# Binder variants against a hemerythrin domain-containing protein

An arginine on one of the target's helices faced both charges in the starting complex, pairing with a binder glutamate while lying close to a binder arginine. The target was a hemerythrin domain-containing protein from Actinomycetota, possibly a single domain of it, and the binder was a 63-residue miniprotein.

Target sequence: MSARLDVVDLIMQDHREVERLFEQMQADPDKRPLFLPVVTALLIAHSRAEELHVYPAARDEADEHDEVAHSQEEHQEAEQVLTQLQELETDSSKFEQLFNQLVEDVNHHVEEEEQTVLPGMRERLSDQRRHELGKAFLQERSKHLGGQPGQATREELAQQAQNVGVTGTSSMTKDEIAAKLDNQ

Starting binder sequence: MFKLYEVFDGKNGKTFALTADEEKAKKYEEKGYVVSERELPDMDEEDYKEIKKIVGKYLPKYR

Predicted structure:
């Protein structure tokens, strides 16, 4: 019996690839202009797919409310830093400072997610459910590959807000949702 | 497991390619593209066709 596509495995593969790209950018600053757009595309697509499909399932079906809320907050923090990096020359001291912050924030998020959310999904979601989530994750991720930070739609922001426990988003504008996320 | 290669043009972020062909991926790298490797578990033919159709639908065309 061959292994089936499993969303947990897919998420961990993205984590290893982001780590690899960060390591190359740290070892060779001359590669940063080439690799920054790539790691940006991977992080945004990965984050949206998790936020729209994985986190709701982990929260509601695997009973991981606090873990998902924390992971979602870390996504928002990393995306804020990533947004700032887009506006800087890669050889500036400010870029170096924020890049190091991004690496630290993402590595911390990866470690926590792999120690909390992902094991809980393996324990409490069926193999079939993780397979279905894997297909949804790939579909959503593919939709966002090449995306830019700071450009989530109202519907995407509403889901981010729901993941951290904000209610009543259906009656809010995009700006109101964004303000709620900033005050979390 | 089979390997899937995602190819990025880092200059503008708008040109991507997807290939399972390692030699094709190497040629992209030699041309200055950034290549990201992803391993997927073996899957039955139905799942593979569905995943390939889904992934290919949303990736930008490459020349």
């Amino acid at each position: 019996m061959s292994a089936r596509l499993d969303v947990v495995d897919l998420i961990m593969q993205d984590h290893r690839e982001v780590e690899r790209l960060f390591e190359q950018m740290q070892a060779d600053p001359d590669k940063r202009p080439l690799f920054l757009p790539v790691v940006t595309a991977l992080l945004i697509a990965h984050s949206r797919a998790e936020e729209l499909h994985v986190y709701p399932a982990a929260r509601d079906e695997a009973d991981e409310h606090d873990e998902v809320a924390h992971s979602q907050e870390e996504h928002q923090e990393a995306e804020q830093v990533l947004t700032q990096l887009q506006e800087l020359e890669t050889d500036s001291s400010k870029f170096e400072q924020l890049f190091n912050q991004l690496v630290e924030d993402v590595n911390h998020h990866v470690e926590e997610e792999e120690q909390t959310v992902l094991p809980g999904m393996r324990e409490r979601l069926s193999d079939q459910r993780r397979h279905e989530l894997g297909k949804a994750f790939l579909q959503e991720r593919s939709k966002h590959l090449g995306g830019q930070p700071g450009q989530a739609t109202r519907e995407e922001l509403a889901q981010q807000a729901q993941n951290v426990g904000v209610t009543g988003t259906s009656s809010m504008t995009k700006d109101e949702i964004a303000a709620k996320l900033d005050n979390q | 497991m089979f390997k899937l290669y995602e190819v990025f043009d880092g200059k503008n972020g708008k040109t991507f390619a997807l290939t399972a062909d390692e030699e094709k991926a190497k040629k992209y790298e030699e041309k200055g593209y950034v290549v990201s490797e992803r391993e997927l578990p073996d899957m039955d033919e139905e799942d593979y066709k569905e995943i390939k159709k889904i992934v290919g639908k949303y990736l930008p065309k490459y020349r």

All structures were predicted, and the rankings were computed from their interfaces rather than measured. Each variant carried replacements in the binder and was compared with the parent sequence, the best design up to that point.

## Variant 1

Replacing Phe8 with Gly and Leu40 with Lys gave a worse ranking. In strand 1, Phe8 had rested against target Val38, Leu42 and Leu145, while loop residue Leu40 only grazed the target. The variant could not be placed reliably, perhaps because glycine left that hydrophobic patch uncovered, although the lysine may have contributed.

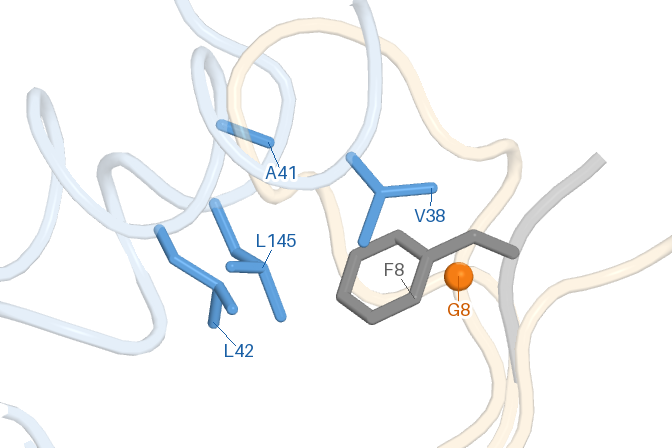
Phe8 to Gly, overlaid on the parent pose near target Val38, Leu42 and Leu145, with the old residue gray, the new orange and the target's blue. The close-ups each come from a single predicted structure, whose polar contacts are dashed; only those that persist from model to model count as bonds in the text.

## Variant 2

Val35 to Ser with Glu50 to Asn ranked about the same. Position 35, in strand 3, kept its hydrogen bond to target Arg20, which used the binder's backbone. Asn50, in helix 2, gave up the salt bridge to target Lys135, suggesting that this pair was dispensable here.

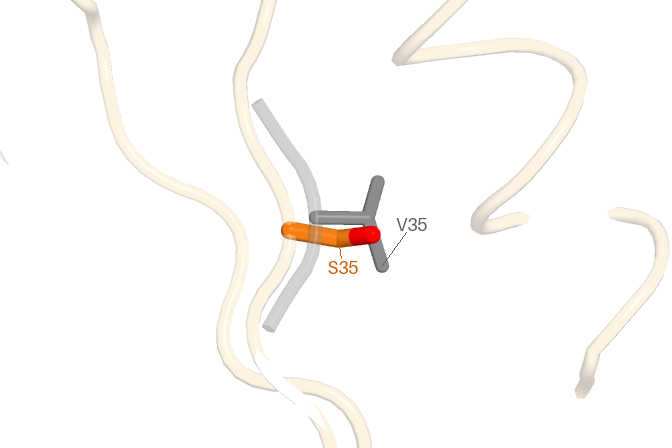
Val35 to Ser, with no target residue near enough to draw.

## Variant 3

Arg38 to Tyr with Asp42 to Leu ranked worse. Arg38, in strand 3, had formed a salt bridge with target Asp14 while lying near the like-charged target Arg141. Loop residue Asp42 had made little contact. No dependable complex was predicted, leaving the cause unclear.

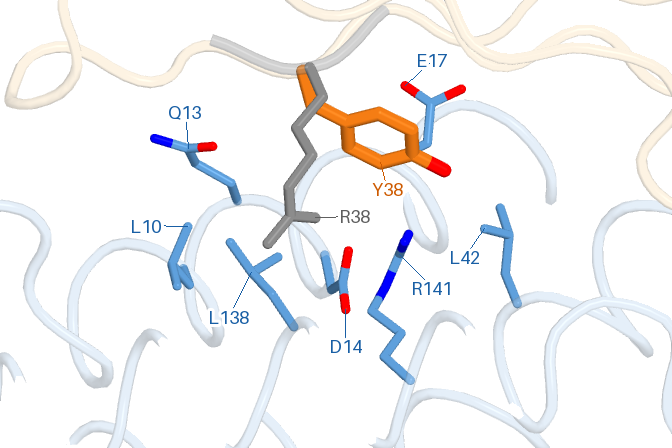
Arg38 to Tyr, overlaid on the parent pose near target Asp14 and Arg141.

## Variant 4

Pairing Arg38 to Tyr with Asp42 to Pro left the ranking essentially unchanged. Tyr38 traded the salt bridge for packing against target Leu10, Leu138 and Arg141, while Pro42 brushed target Ala3. Only position 42 differed from variant 3, so proline suited this background better than leucine, possibly by restraining the loop.

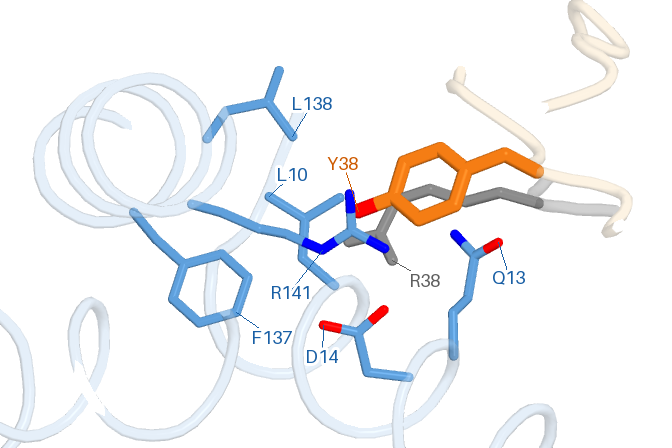
Arg38 to Tyr among target Leu10, Leu138 and Arg141.

## Variant 5

The variant carrying Glu6 to Ile and Leu40 to Ile ranked worse. Its position on the target was uncertain. Isoleucine could not form the salt bridge that Glu6, in strand 1, had made with target Arg141. That loss seemed a likelier cause than the conservative loop replacement.

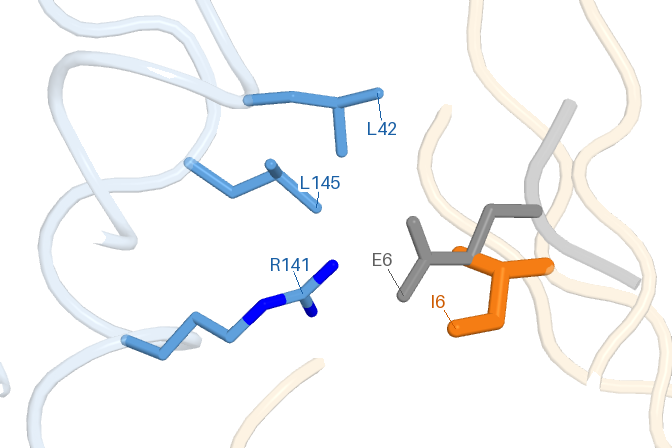
Glu6 to Ile, overlaid on the parent pose near target Leu42, Arg141 and Leu145.

## Variant 6

Val34 to Met with Arg38 to Trp ranked worse than the parent sequence. Val34, in strand 3, had fitted against target Leu34, Phe35 and Val38, and Arg38 had paired with target Asp14. Either larger side chain may have crowded the interface, but no reliable arrangement emerged to show this.

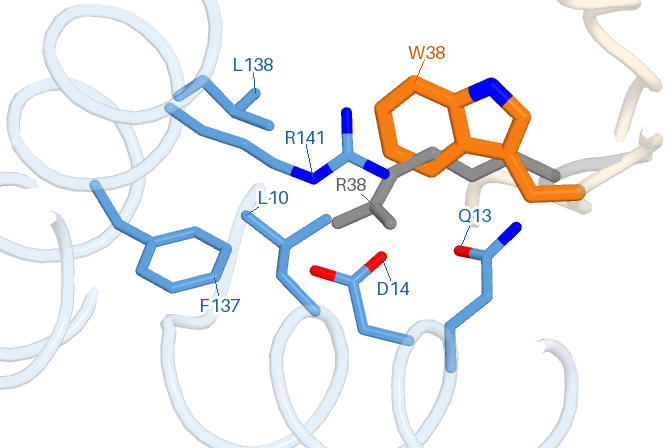
Arg38 to Trp near target Asp14, Leu138 and Arg141.

## Variant 7

A worse ranking followed Glu6 to Tyr and Ile54 to Asn. These removed the charge facing target Arg141 and a hydrophobic helix 2 side chain that had lain against target Gln139. Either loss could explain why the binder had no convincing placement.

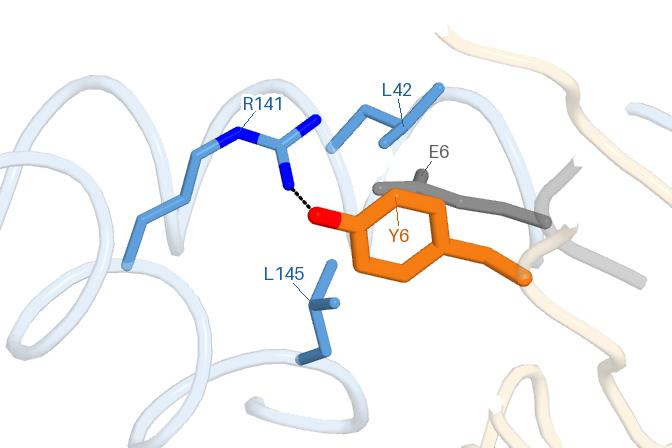
Glu6 to Tyr near target Leu42, Arg141 and Leu145.

## Variant 8

Gly10 to Gln with Arg38 to Thr ranked worse. Loop residue Gly10 had only skimmed target Pro33, Leu34 and Pro37, and the new complex was too uncertain to interpret. Glutamine may have strained the loop. Losing the salt bridge to target Asp14 seemed insufficient alone, since variant 4 had tolerated that.

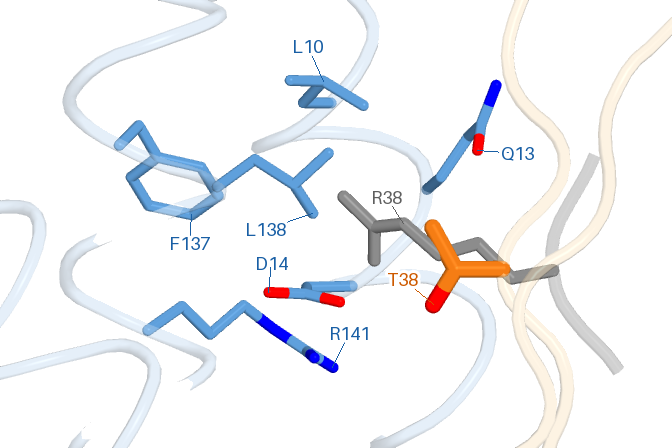
Arg38 to Thr near target Gln13, Asp14 and Arg141.

## Variant 9

With Ser36 to Val and Arg38 to Ala, the design ranked level with the parent sequence. In strand 3, Val36 still touched target Glu17 but lacked serine's hydrogen bond, and Ala38 met target Gln13. Removing the arginine took away both attraction to target Asp14 and likely repulsion from target Arg141, which may have offset each other.

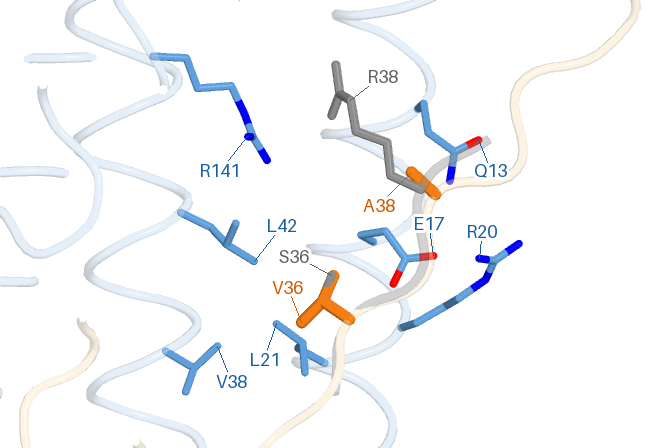
Ser36 to Val and Arg38 to Ala near target Gln13, Glu17 and Arg141.

## Variant 10

Ser36 to Leu with Glu37 to Arg ranked far better and became the parent sequence. Where serine had hydrogen-bonded to target Glu17, Leu36 reached the hydrophobic target residues Leu21, Val38 and Leu42. Glu37 had scarcely met target Glu17, whereas Arg37 made a backbone hydrogen bond to it, despite lying near the positive target Arg20. Burying nonpolar surface and removing a negative charge near that glutamate may both have helped; their shares were not separated.

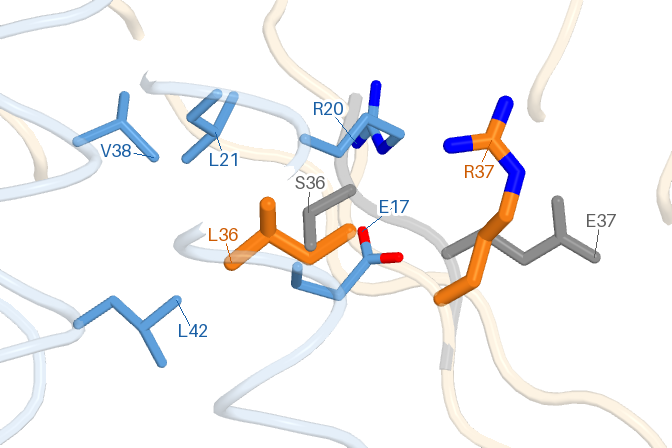
Ser36 to Leu and Glu37 to Arg with target Glu17, Arg20, Leu21, Val38 and Leu42.

## Variant 11

The loop replacements Thr15 to Tyr and Glu39 to Asn ranked worse. Tyr15 kept the contact with target Leu145, and Asn39 the backbone hydrogen bond to target Gln13. Binder Arg38 lost its own hydrogen bond to that glutamine, but the contacts offered no clear explanation.

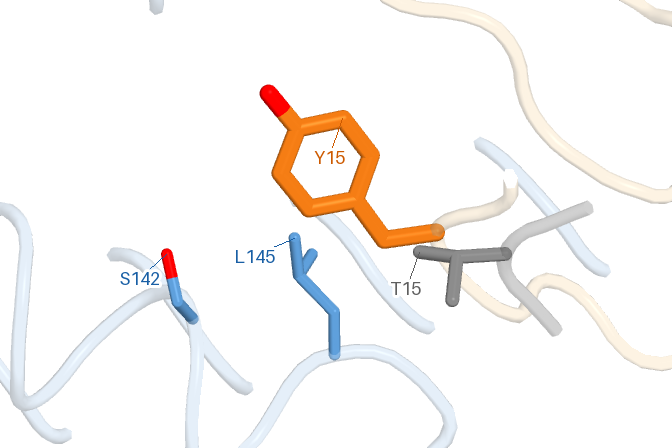
Thr15 to Tyr beside target Ser142 and Leu145.

## Variant 12

Val35 to Thr and Asp42 to Leu made no appreciable difference to the ranking. Thr35 preserved the backbone bond to target Arg20, and Leu42 added a hydrogen bond between its backbone and that of target Ala3, while helix 2 lost some packing. Leucine at 42 was thus tolerated in this background.

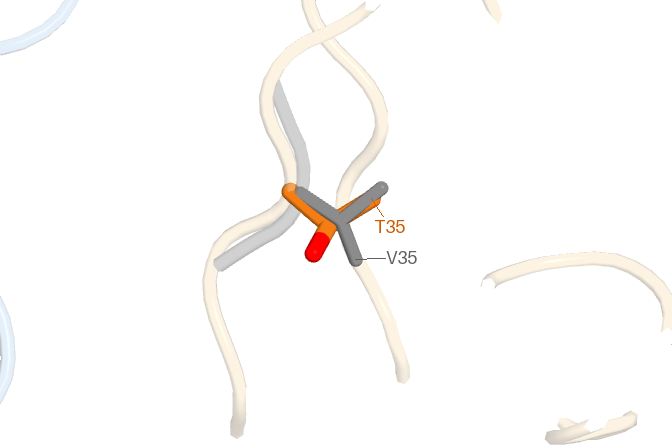
Val35 to Thr, with no target residue within drawing distance.

## Variant 13

In helix 2, Glu50 to Val with Tyr58 to Leu ranked worse. Val50 still touched target Lys135 without the salt bridge, while Leu58 lost the tyrosine's contacts with target Ser142 and Lys143. A shorter reach may have mattered, but variant 2 had lost the same interactions without penalty, so the explanation remained incomplete.

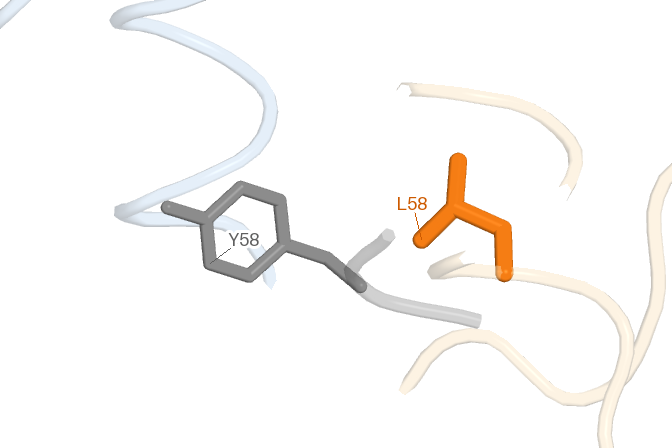
Tyr58 to Leu, with the old binder overlaid on the new pose and no target residue near enough to draw.

## Variant 14

Val34 to Asp combined with Ile51 to Ala ranked far worse. Aspartate put a charge where valine had met target Leu34, Phe35 and Val38. Alanine shortened a helix 2 side chain that had reached target Leu5, Lys135 and Leu138. No trustworthy complex resulted, plausibly because hydrophobic packing suffered in both places.

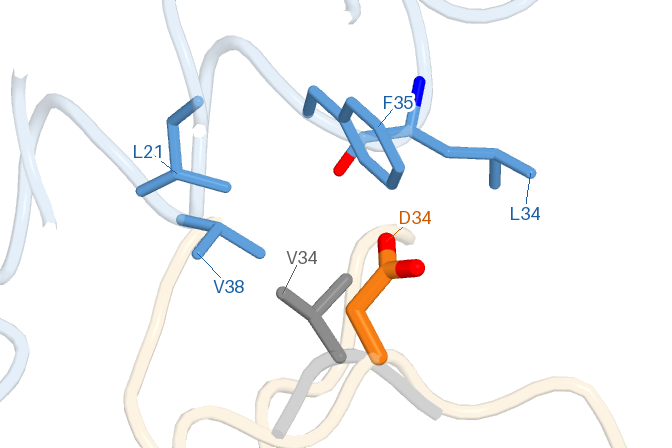
Val34 to Asp near target Leu21, Leu34, Phe35 and Val38.

## Variant 15

The ranking was far worse after the loop replacements Gly32 to Ile and Pro41 to Ile. Position 32 still only grazed target Leu34, while Ile41 lost the proline's contacts with target Ala3 and Leu5. Glycine and proline both shape the backbone in unusual ways, so altered loop geometry may have contributed.

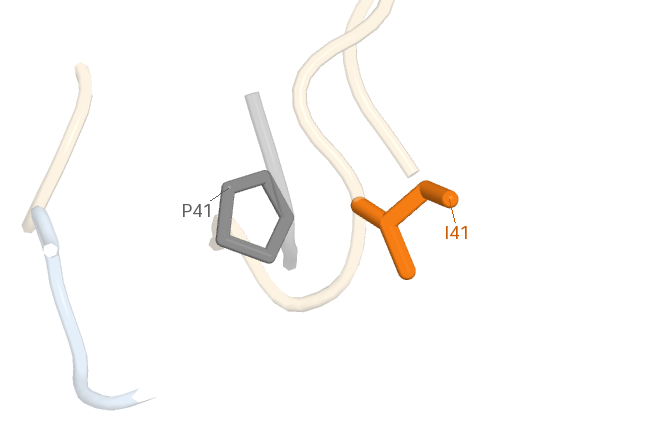
Pro41 to Ile, with the old binder overlaid on the new pose and no target residue close enough to show.

## Variant 16

Asn12 to Lys with Arg37 to Glu ranked far worse. Loop position 12 lost only marginal contacts. Restoring Glu37 removed the backbone hydrogen bond to target Glu17, and binder Leu36 lost contact with target Leu42. Repulsion between the glutamates may have displaced the strand, suggesting that Arg37 mattered in variant 10, although an effect of Lys12 could not be excluded.

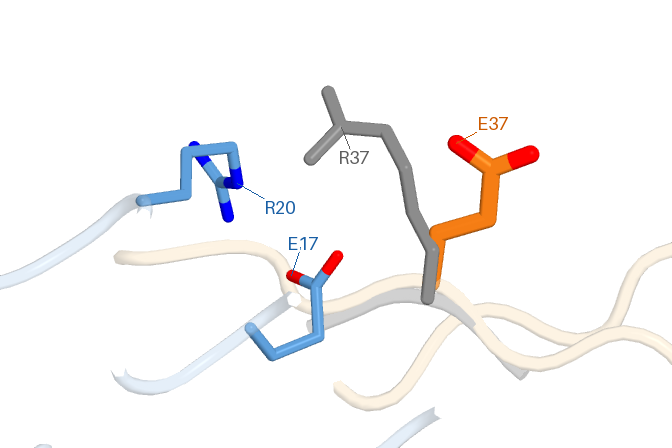
Arg37 to Glu beside target Glu17 and Arg20.

## Variant 17

Phe8 to Leu with Arg38 to Ala ranked better, and both were carried forward. Leu8 kept contact with target Val38 but not target Leu145. Ala38 rested against target Gln13, giving up the arginine's hydrogen bonds, its salt bridge to target Asp14 and its proximity to target Arg141. Binder Arg37 gained a backbone hydrogen bond to target Gln13, and binder Leu40 settled against target Asp9 and Leu10. The small side chain may have let the strand sit closer, but Ala38 had come without a gain in variant 9, and neither replacement was tested alone.

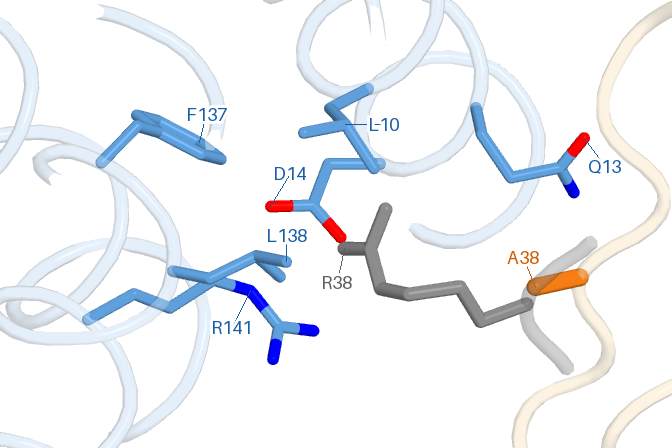
Arg38 to Ala near target Leu10, Gln13, Asp14 and Arg141.

## Variant 18

Lys14 to Asn with Ile54 to Glu ranked far worse. Loop residue Lys14 had been peripheral, whereas Ile54 had lain against target Lys135, Leu138 and Gln139. The binder could no longer be placed with confidence, probably because a carboxylate was poorly suited to that packed position, though the loop replacement may have played a part.

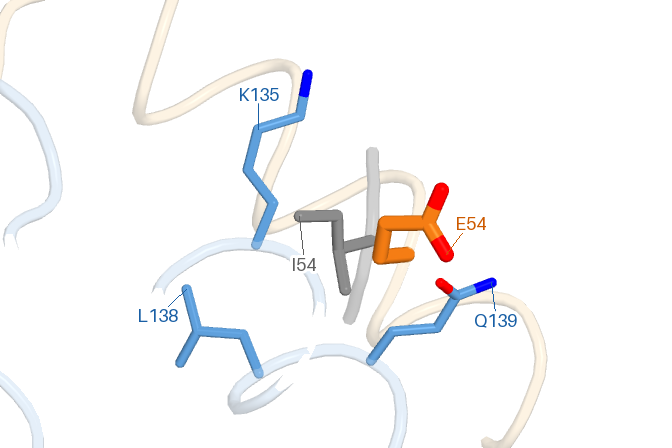
Ile54 to Glu near target Lys135, Leu138 and Gln139.

## The final design and the target's preferences

Variant 17 was the best overall. It carried Phe8 to Leu, Ser36 to Leu, Glu37 to Arg and Arg38 to Ala, ranked far better than the start and had a confidently predicted interface.

Final binder sequence: MFKLYEVLDGKNGKTFALTADEEKAKKYEEKGYVVLRAELPDMDEEDYKEIKKIVGKYLPKYR

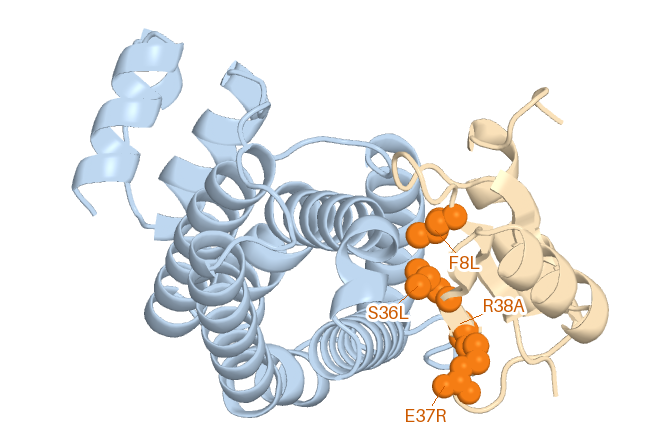
The final complex, with the target pale blue, the binder pale orange and side chains that differ from the start as orange spheres.

The predictions favored hydrophobic binder residues Leu8, Val34 and Leu36 over the target patch formed by Phe35, Val38 and Leu42. Strand 3 also offered backbone hydrogen bonds to target Gln13, Glu17 and Arg20. Along that strand, position 35 accepted valine, serine or threonine, arginine was favored over glutamate at 37, and alanine sufficed at 38. In helix 2, the favored designs kept nonpolar Ile51 and Ile54 against target Leu5 and Leu138, respectively, and aromatic Tyr58 beside target Ser142 and Lys143. They also retained acidic Glu6 opposite target Arg141, whereas the salt bridge from binder Glu50 appeared less important.

Because replacements came in pairs, these individual preferences remained inferences. The predictions favored avoiding a negative charge at binder positions 34, 37 and 54, severe shortening of the side chains at 8 and 51, and replacement of the loop residues Gly10, Gly32 and Pro41.